# Side-chain changes in a nanobody modelled against UPF0235 protein DI551_01360

The target was the bacterial UPF0235 protein DI551_01360. Its site comprised an aspartate-rich N-terminal helix, the loop after it, and two nearby strands.

Target sequence: MGLKDDLTALVDDRGLLHVHVTPKASAERIKIERRADSTVQIRIYVTCAPEDGKANKAVIALLSKTLAVPKTSLTVLRGDTARDKTIMVQYPH

Starting nanobody: DVQLQESGGGLVQAGGSLRLSCAASGSVSSFDRMGWWRQAPGKEREFVARIFSSGSIDLADSVKGRFTISIDSAENTLALQMNRLKPEDTAVYYCFAFSRGLYWGQGTQVTVSS

Structure prediction before any mutation:
Amino acid sequence: MGLKDDLTALVDDRGLLHVHVTPKASAERIKIERRADSTVQIRIYVTCAPEDGKANKAVIALLSKTLAVPKTSLTVLRGDTARDKTIMVQYPH
Amino acid sequence: DVQLQESGGGLVQAGGSLRLSCAASGSVSSFDRMGWWRQAPGKEREFVARIFSSGSIDLADSVKGRFTISIDSAENTLALQMNRLKPEDTAVYYCFAFSRGLYWGQGTQVTVSS
């Protein structure tokens, strides 16, 4: 399956998506990491410094493009600490 | 590692019904969510239906009122009941499941003739 499909399947019944953000990456990307115990983690790489305002904006932009939803459908709900963030996804439908 | 096996696909005339099943190597009650996606020839894959362990159900607008998703705990399967089928429902249907890992089936063909 493609990345958009996998991300959509990972949105929970409250509309939440749990991501791990790595700032200062060499390129922007989203990766669904499959761990040795078969669990998955959504890793988002952004090129900007770790300042929360810049990282959050970059994360929203990348998710908007990948999920094909407007940026206004995406809200950083939690994740003011470290790299783990909770994103609310409000599909226009 | 979890394996998913779809069954129940086939050829059916428009207006007909078909029931898909997805068997899991682990208990279906252990998943946070299970569901169905489909891909028609020459089209992007699209979401069809999903059911969460909470009992919440999401359906694509194109199938609301015609398709029903359910868990059959006795058979340890996910089911998709498809009624009033249309030629545009023709697609390969994929089962998925999520707990801590994300798992996809290989797909089963559904063909709806006019």

Residues are numbered sequentially along each chain, not by an antibody scheme. All structures were predicted, and every binding outcome was computed from them rather than measured.

At the start, the nanobody's framework residues Trp37, Arg45, Tyr94 and Trp104 lay against the target's N-terminus and helix. Its Arg33 and Arg50 hydrogen-bonded to backbone at the helix end, and its Phe52 and Ser54 met the following loop. CDR3 reached from the helix to the strands.

## Leu102Glu + Tyr103His

Carrying Leu102Glu + Tyr103His in CDR3, the nanobody was predicted to bind more weakly than the starting design. Its Leu102 had rested on target Asp6 and Leu10, with a backbone hydrogen bond to target Arg34, while Tyr103 had no consistent partner. The variant could not be placed reliably. A carboxylate beside target Asp6 may have been repelled, though the histidine could also have contributed.

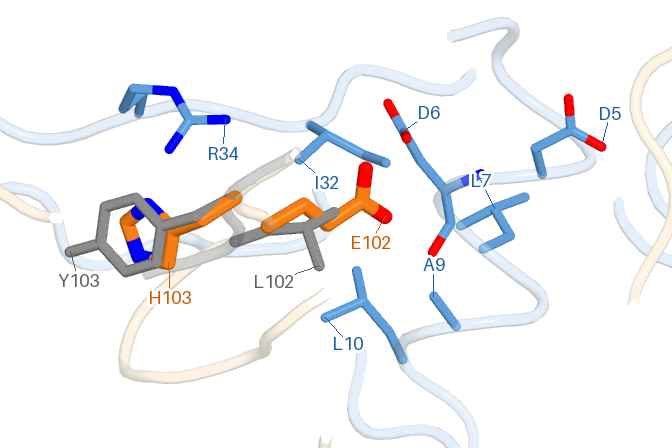
Leu102Glu + Tyr103His overlaid on the earlier pose near target Asp6, Leu10 and Arg34, with old side chains gray, new ones orange and target residues blue. Throughout, dashed lines are the polar contacts of just the one model drawn; a bond that most other predictions lack is treated as absent in the text.

## Phe52Thr + Arg100Lys

With Phe52Thr + Arg100Lys applied, binding was expected to weaken sharply. Phe52 in CDR2 had covered target Asp12 and Asp13, whereas Arg100 in CDR3 only grazed target Ser38 and Val40. No dependable pose emerged. Losing the ring seemed the likelier cause, but the pairing left that open.

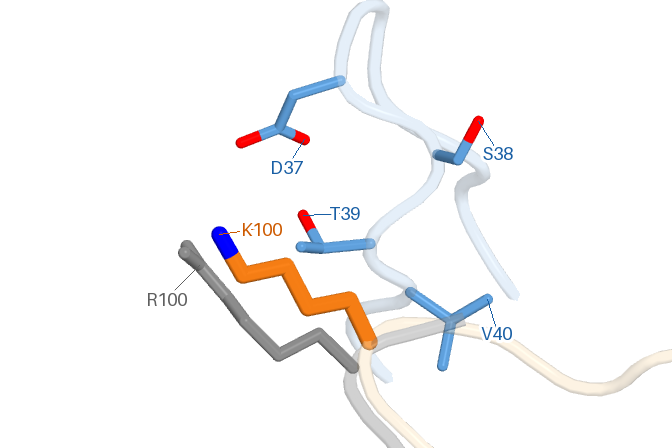
Arg100Lys overlaid on the earlier pose, beside target Ser38, Thr39 and Val40.

## Gly101Glu

Gly101Glu was evaluated, and the prediction was strongly unfavorable. This CDR3 glycine had just brushed target Val40, and the glutamate variant found no convincing position. Bringing a charge against that nonpolar side chain may have cost too much desolvation.

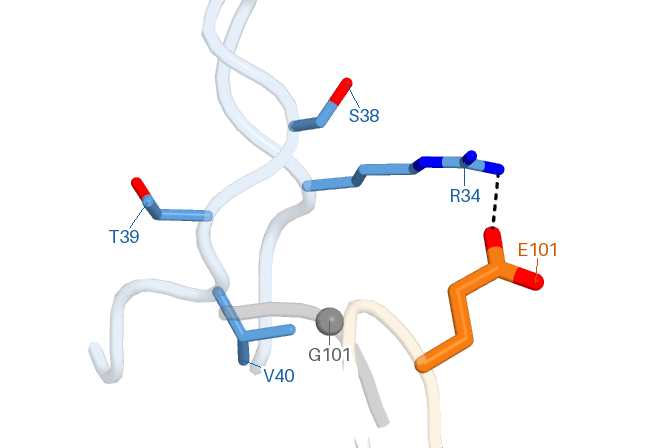
Gly101Glu with target Arg34, Ser38 and Val40.

## Ser56Lys + Gly101Lys

Carrying Ser56Lys + Gly101Lys, the nanobody was modelled as a weaker binder than the working design, still the original. Its Ser56, in CDR2, had sat at the fringe of target Asp13, and its Gly101 at the fringe of target Val40. The new complex was too uncertain to show where the lysines went, and either could have been responsible.

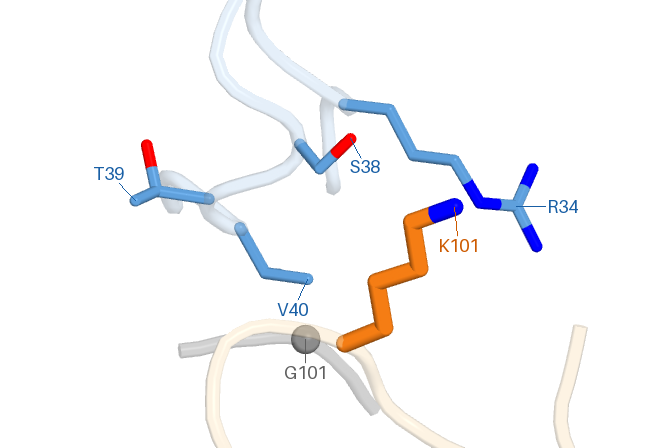
Gly101Lys with target Arg34, Ser38 and Val40.

## Phe98Leu + Arg100Lys

With Phe98Leu + Arg100Lys applied, binding was predicted to strengthen, and this became the working design. In CDR3, Phe98 had contacted target Leu10 and Val40, and the smaller leucine kept only Leu10. Lys100 settled against target Ser38, which the arginine had merely skimmed. Elsewhere, nanobody Asp1 gained a salt bridge to target Arg34, and nanobody Trp104 reached target Ala9. Slimmer side chains may have let the loop seat better, but neither mutation could be credited alone.

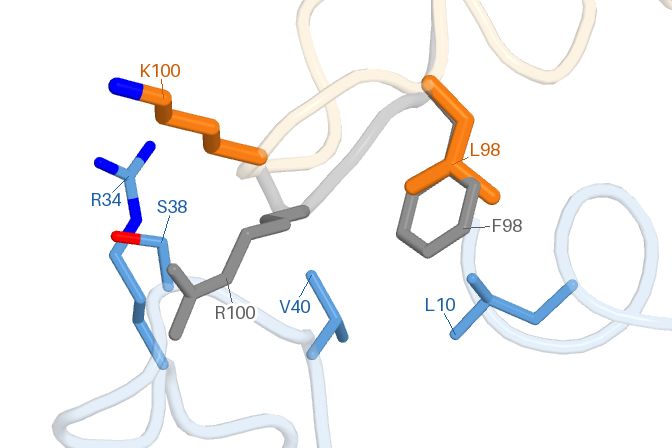
Phe98Leu + Arg100Lys near target Leu10, Ser38 and Val40, with the old binder overlaid on the new pose.

## Ser56Arg

For Ser56Arg, the computed verdict was strongly unfavorable. Locally it looked attractive: where serine had hardly reached target Asp13, arginine lay against it and hydrogen-bonded to its backbone. Nanobody Arg33 also gained contact with target Asp12. However, nanobody Arg50 lost its hydrogen bond to the backbone of target Val11, and nanobody Trp104 left target Ala9. Accommodating a long side chain at the rim may have disturbed the center.

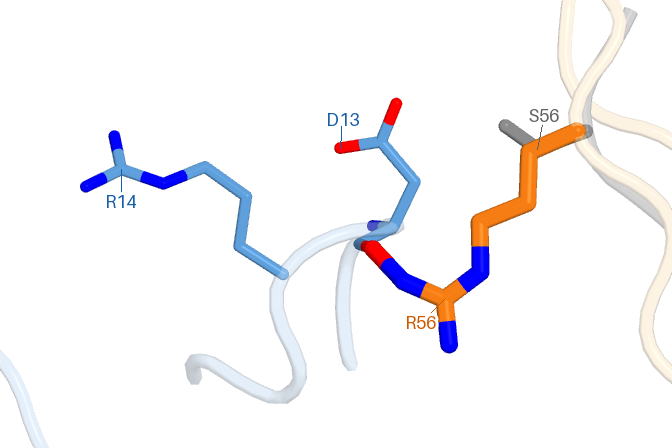
Ser56Arg with target Asp13 and Arg14.

## Arg33Glu

Carrying Arg33Glu, the nanobody was predicted to bind far more weakly. Arg33 in CDR1 had hydrogen-bonded to the backbone of target Ala9, Leu10 and Val11, where the helix ended. Such ends expose carbonyl oxygens, which suit a positively charged donor. Glutamate offered no donor and the opposite charge, plausibly why no reliable complex was found.

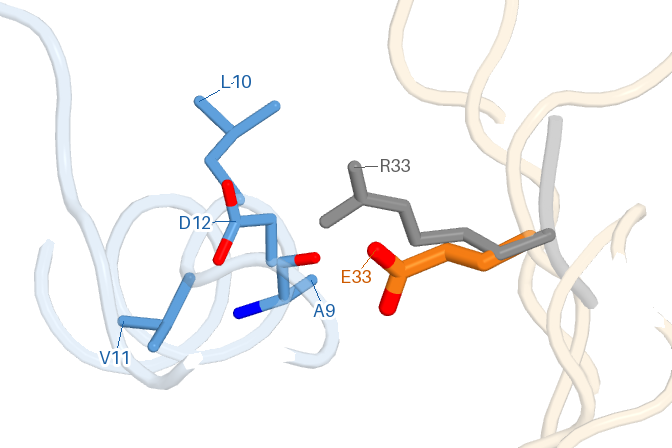
Arg33Glu overlaid on the earlier pose, beside target Ala9 through Asp12.

## Arg33Ile

With Arg33Ile applied, binding was expected to fall steeply, and the pose was again unresolved. Isoleucine brought no repelling charge, but its side chain could not bond to the target backbone either. This suggested that losing the arginine's interactions was damaging in itself.

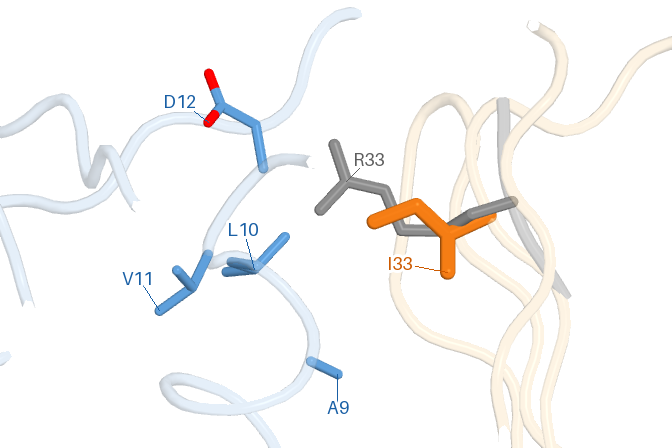
Arg33Ile overlaid on the earlier pose, beside target Ala9 through Asp12.

## Phe52Val

Phe52Val was assessed, and the prediction was strongly unfavorable. The nanobody's phenyl ring had spanned target Asp12 and Asp13, while the valine variant gave no trustworthy arrangement. Like threonine earlier, a short, branched side chain probably could not replace that broad, flat surface.

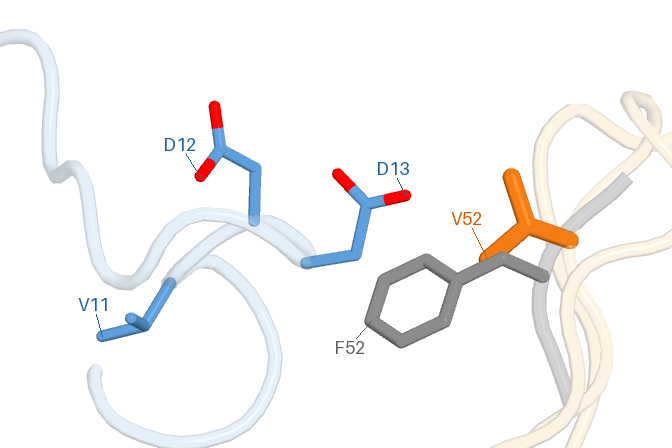
Phe52Val with target Val11, Asp12 and Asp13.

## Ser56Thr

Carrying Ser56Thr, the nanobody was predicted to bind about as well as the working design, so serine stayed. Threonine turned a glancing touch on target Asp13 into fuller contact, without evident benefit. The position seemed to tolerate an added methyl much better than an arginine.

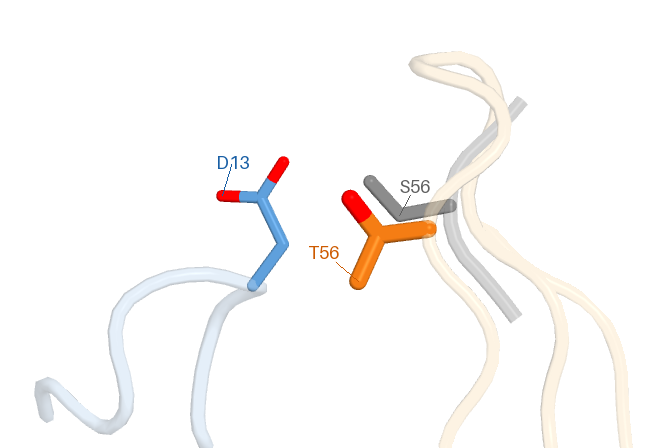
Ser56Thr with target Asp13.

## Leu98Val + Leu102His

With Leu98Val + Leu102His applied, modelled binding weakened greatly. The nanobody's Leu98 had leaned on target Leu10, and its Leu102 on target Asp6 and Ala9. The variant's placement was uncertain. Shortening one leucine and making the other polar may have eroded the nonpolar cover over the helix, in unknown shares.

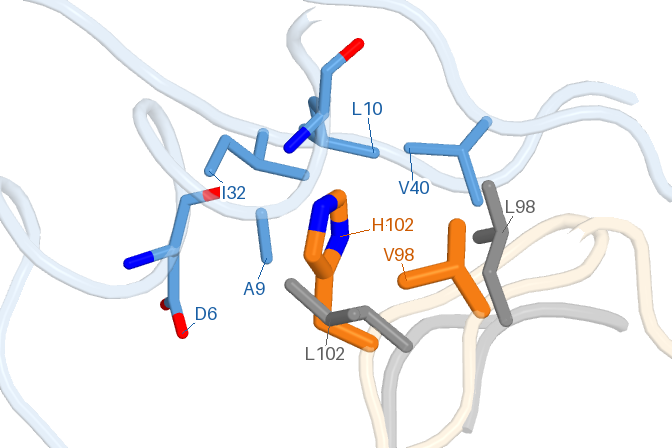
Leu98Val + Leu102His overlaid on the earlier pose, near target Asp6, Ala9 and Leu10.

## Phe96Val

For Phe96Val, the computed verdict was favorable, and the mutation joined the working design. Phe96, at the base of CDR3, had pressed on target Ala9. Valine scarcely reached that residue, and nanobody Trp104 lost it too. In exchange, nanobody Lys100 gained contact with target Thr39 and a backbone-to-backbone hydrogen bond with target Val40, while nanobody Arg33 met target Asp12. Removing bulk may have let CDR3 approach the strand more closely.

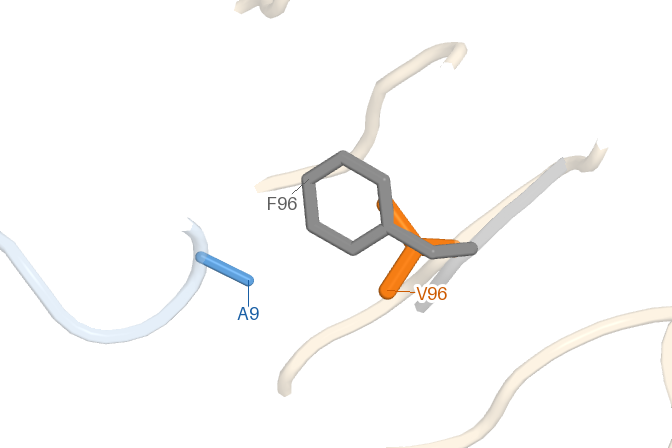
Phe96Val with target Ala9.

## Leu59Asn

Carrying Leu59Asn, the nanobody was expected to bind much as before, and the mutation was not kept. Neither residue at this CDR2 position made sustained contact with the target, which probably explained the indifference to polarity.

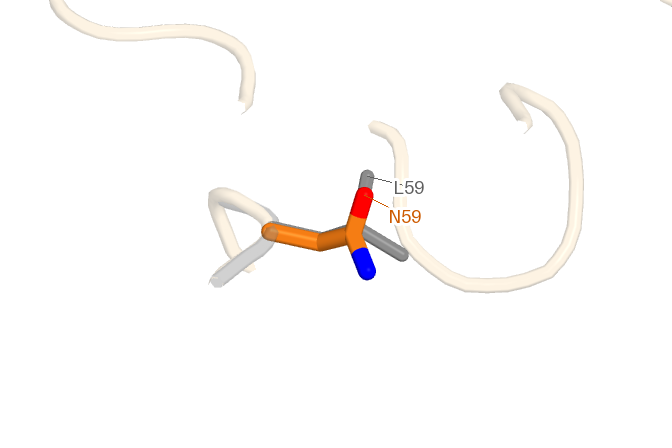
Leu59Asn, with no target residue near enough to draw.

## Gly101Phe

With Gly101Phe applied, binding was predicted to strengthen, and the variant became the working design. Glycine had only skirted target Ser38 and Val40, whereas phenylalanine lay against target Arg34 and Val40. An uncharged ring can cover a valine and sit comfortably alongside an arginine, which may be why it suited a spot where glutamate had fared badly.

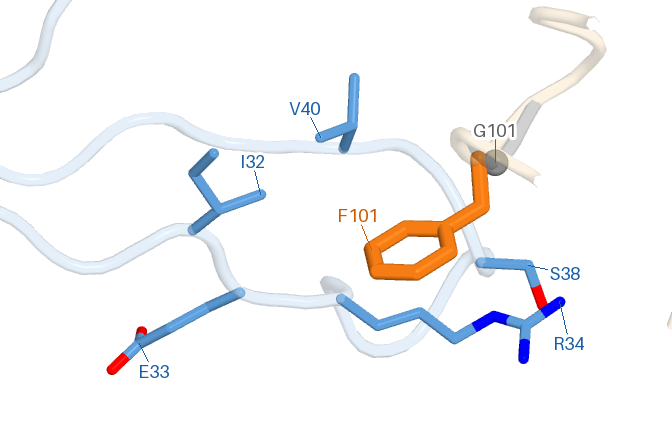
Gly101Phe with target Ile32, Arg34 and Val40.

## Arg33His + Phe101Ile

Arg33His + Phe101Ile was evaluated, and the prediction was strongly unfavorable. No credible pose remained. Histidine, shorter and mostly neutral, probably could not reproduce the arginine's bonds to target Ala9, Leu10 and Val11, and isoleucine removed the ring from target Arg34 and Val40. Earlier variants pointed to position 33, leaving the isoleucine's own effect unknown.

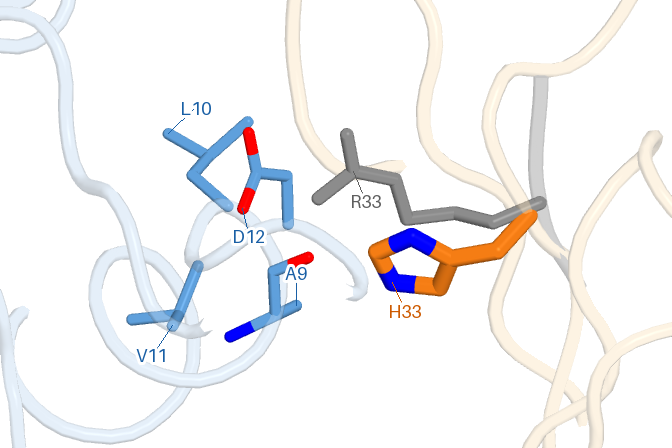
Arg33His overlaid on the earlier pose, beside target Ala9 through Asp12.

## Phe52Tyr

Carrying Phe52Tyr, the nanobody was modelled as a far weaker binder. Tyrosine retained the ring that had covered target Asp12 and Asp13, yet the variant could not be positioned with confidence. The hydroxyl may have lacked room, but the contacts did not explain so large a loss.

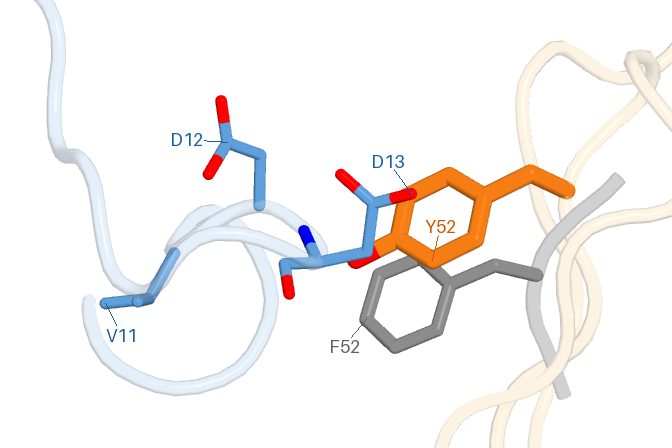
Phe52Tyr with target Val11, Asp12 and Asp13.

## Phe96Val + Phe98Leu + Arg100Lys + Gly101Phe

The best design carried these four CDR3 mutations. Its interface was modelled with confidence, and its predicted binding was far better than the starting nanobody's.

Final sequence: DVQLQESGGGLVQAGGSLRLSCAASGSVSSFDRMGWWRQAPGKEREFVARIFSSGSIDLADSVKGRFTISIDSAENTLALQMNRLKPEDTAVYYCVALSKFLYWGQGTQVTVSS

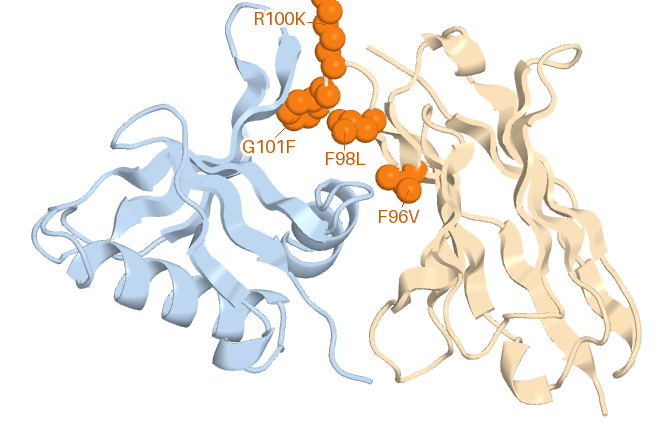
The final complex, with the target pale blue, the nanobody pale orange and the mutated side chains as orange spheres.

At the target's helix end and acidic loop, the predictions favored keeping binder Arg33 as a donor to the backbone and binder Phe52 as an unsubstituted ring. The binder's Arg50 and Ser54 added hydrogen bonds there. Its Trp37, Arg45, Tyr94 and Trp104 covered the N-terminus and helix, and its Asp1 and Glu44 formed salt bridges with target Arg34 and Lys4, respectively. None of these supporting positions was varied.

In CDR3, the predictions favored a compact valine at 96, leucines at 98 and 102 over target Leu10, lysine at 100 along the target strand, and phenylalanine at 101 against target Arg34 and Val40. The binder's Leu98 and Lys100 earned their places only as a pair.

They argued against replacing binder Arg33 or Phe52, even conservatively, and against arginine at 56 or glutamate at 101. Paired mutations also cast doubt on polar residues at 102 and lysine at 56 or 101. Although the site was rich in aspartates, the predicted gains came with a reshaped CDR3 and no added positive charge.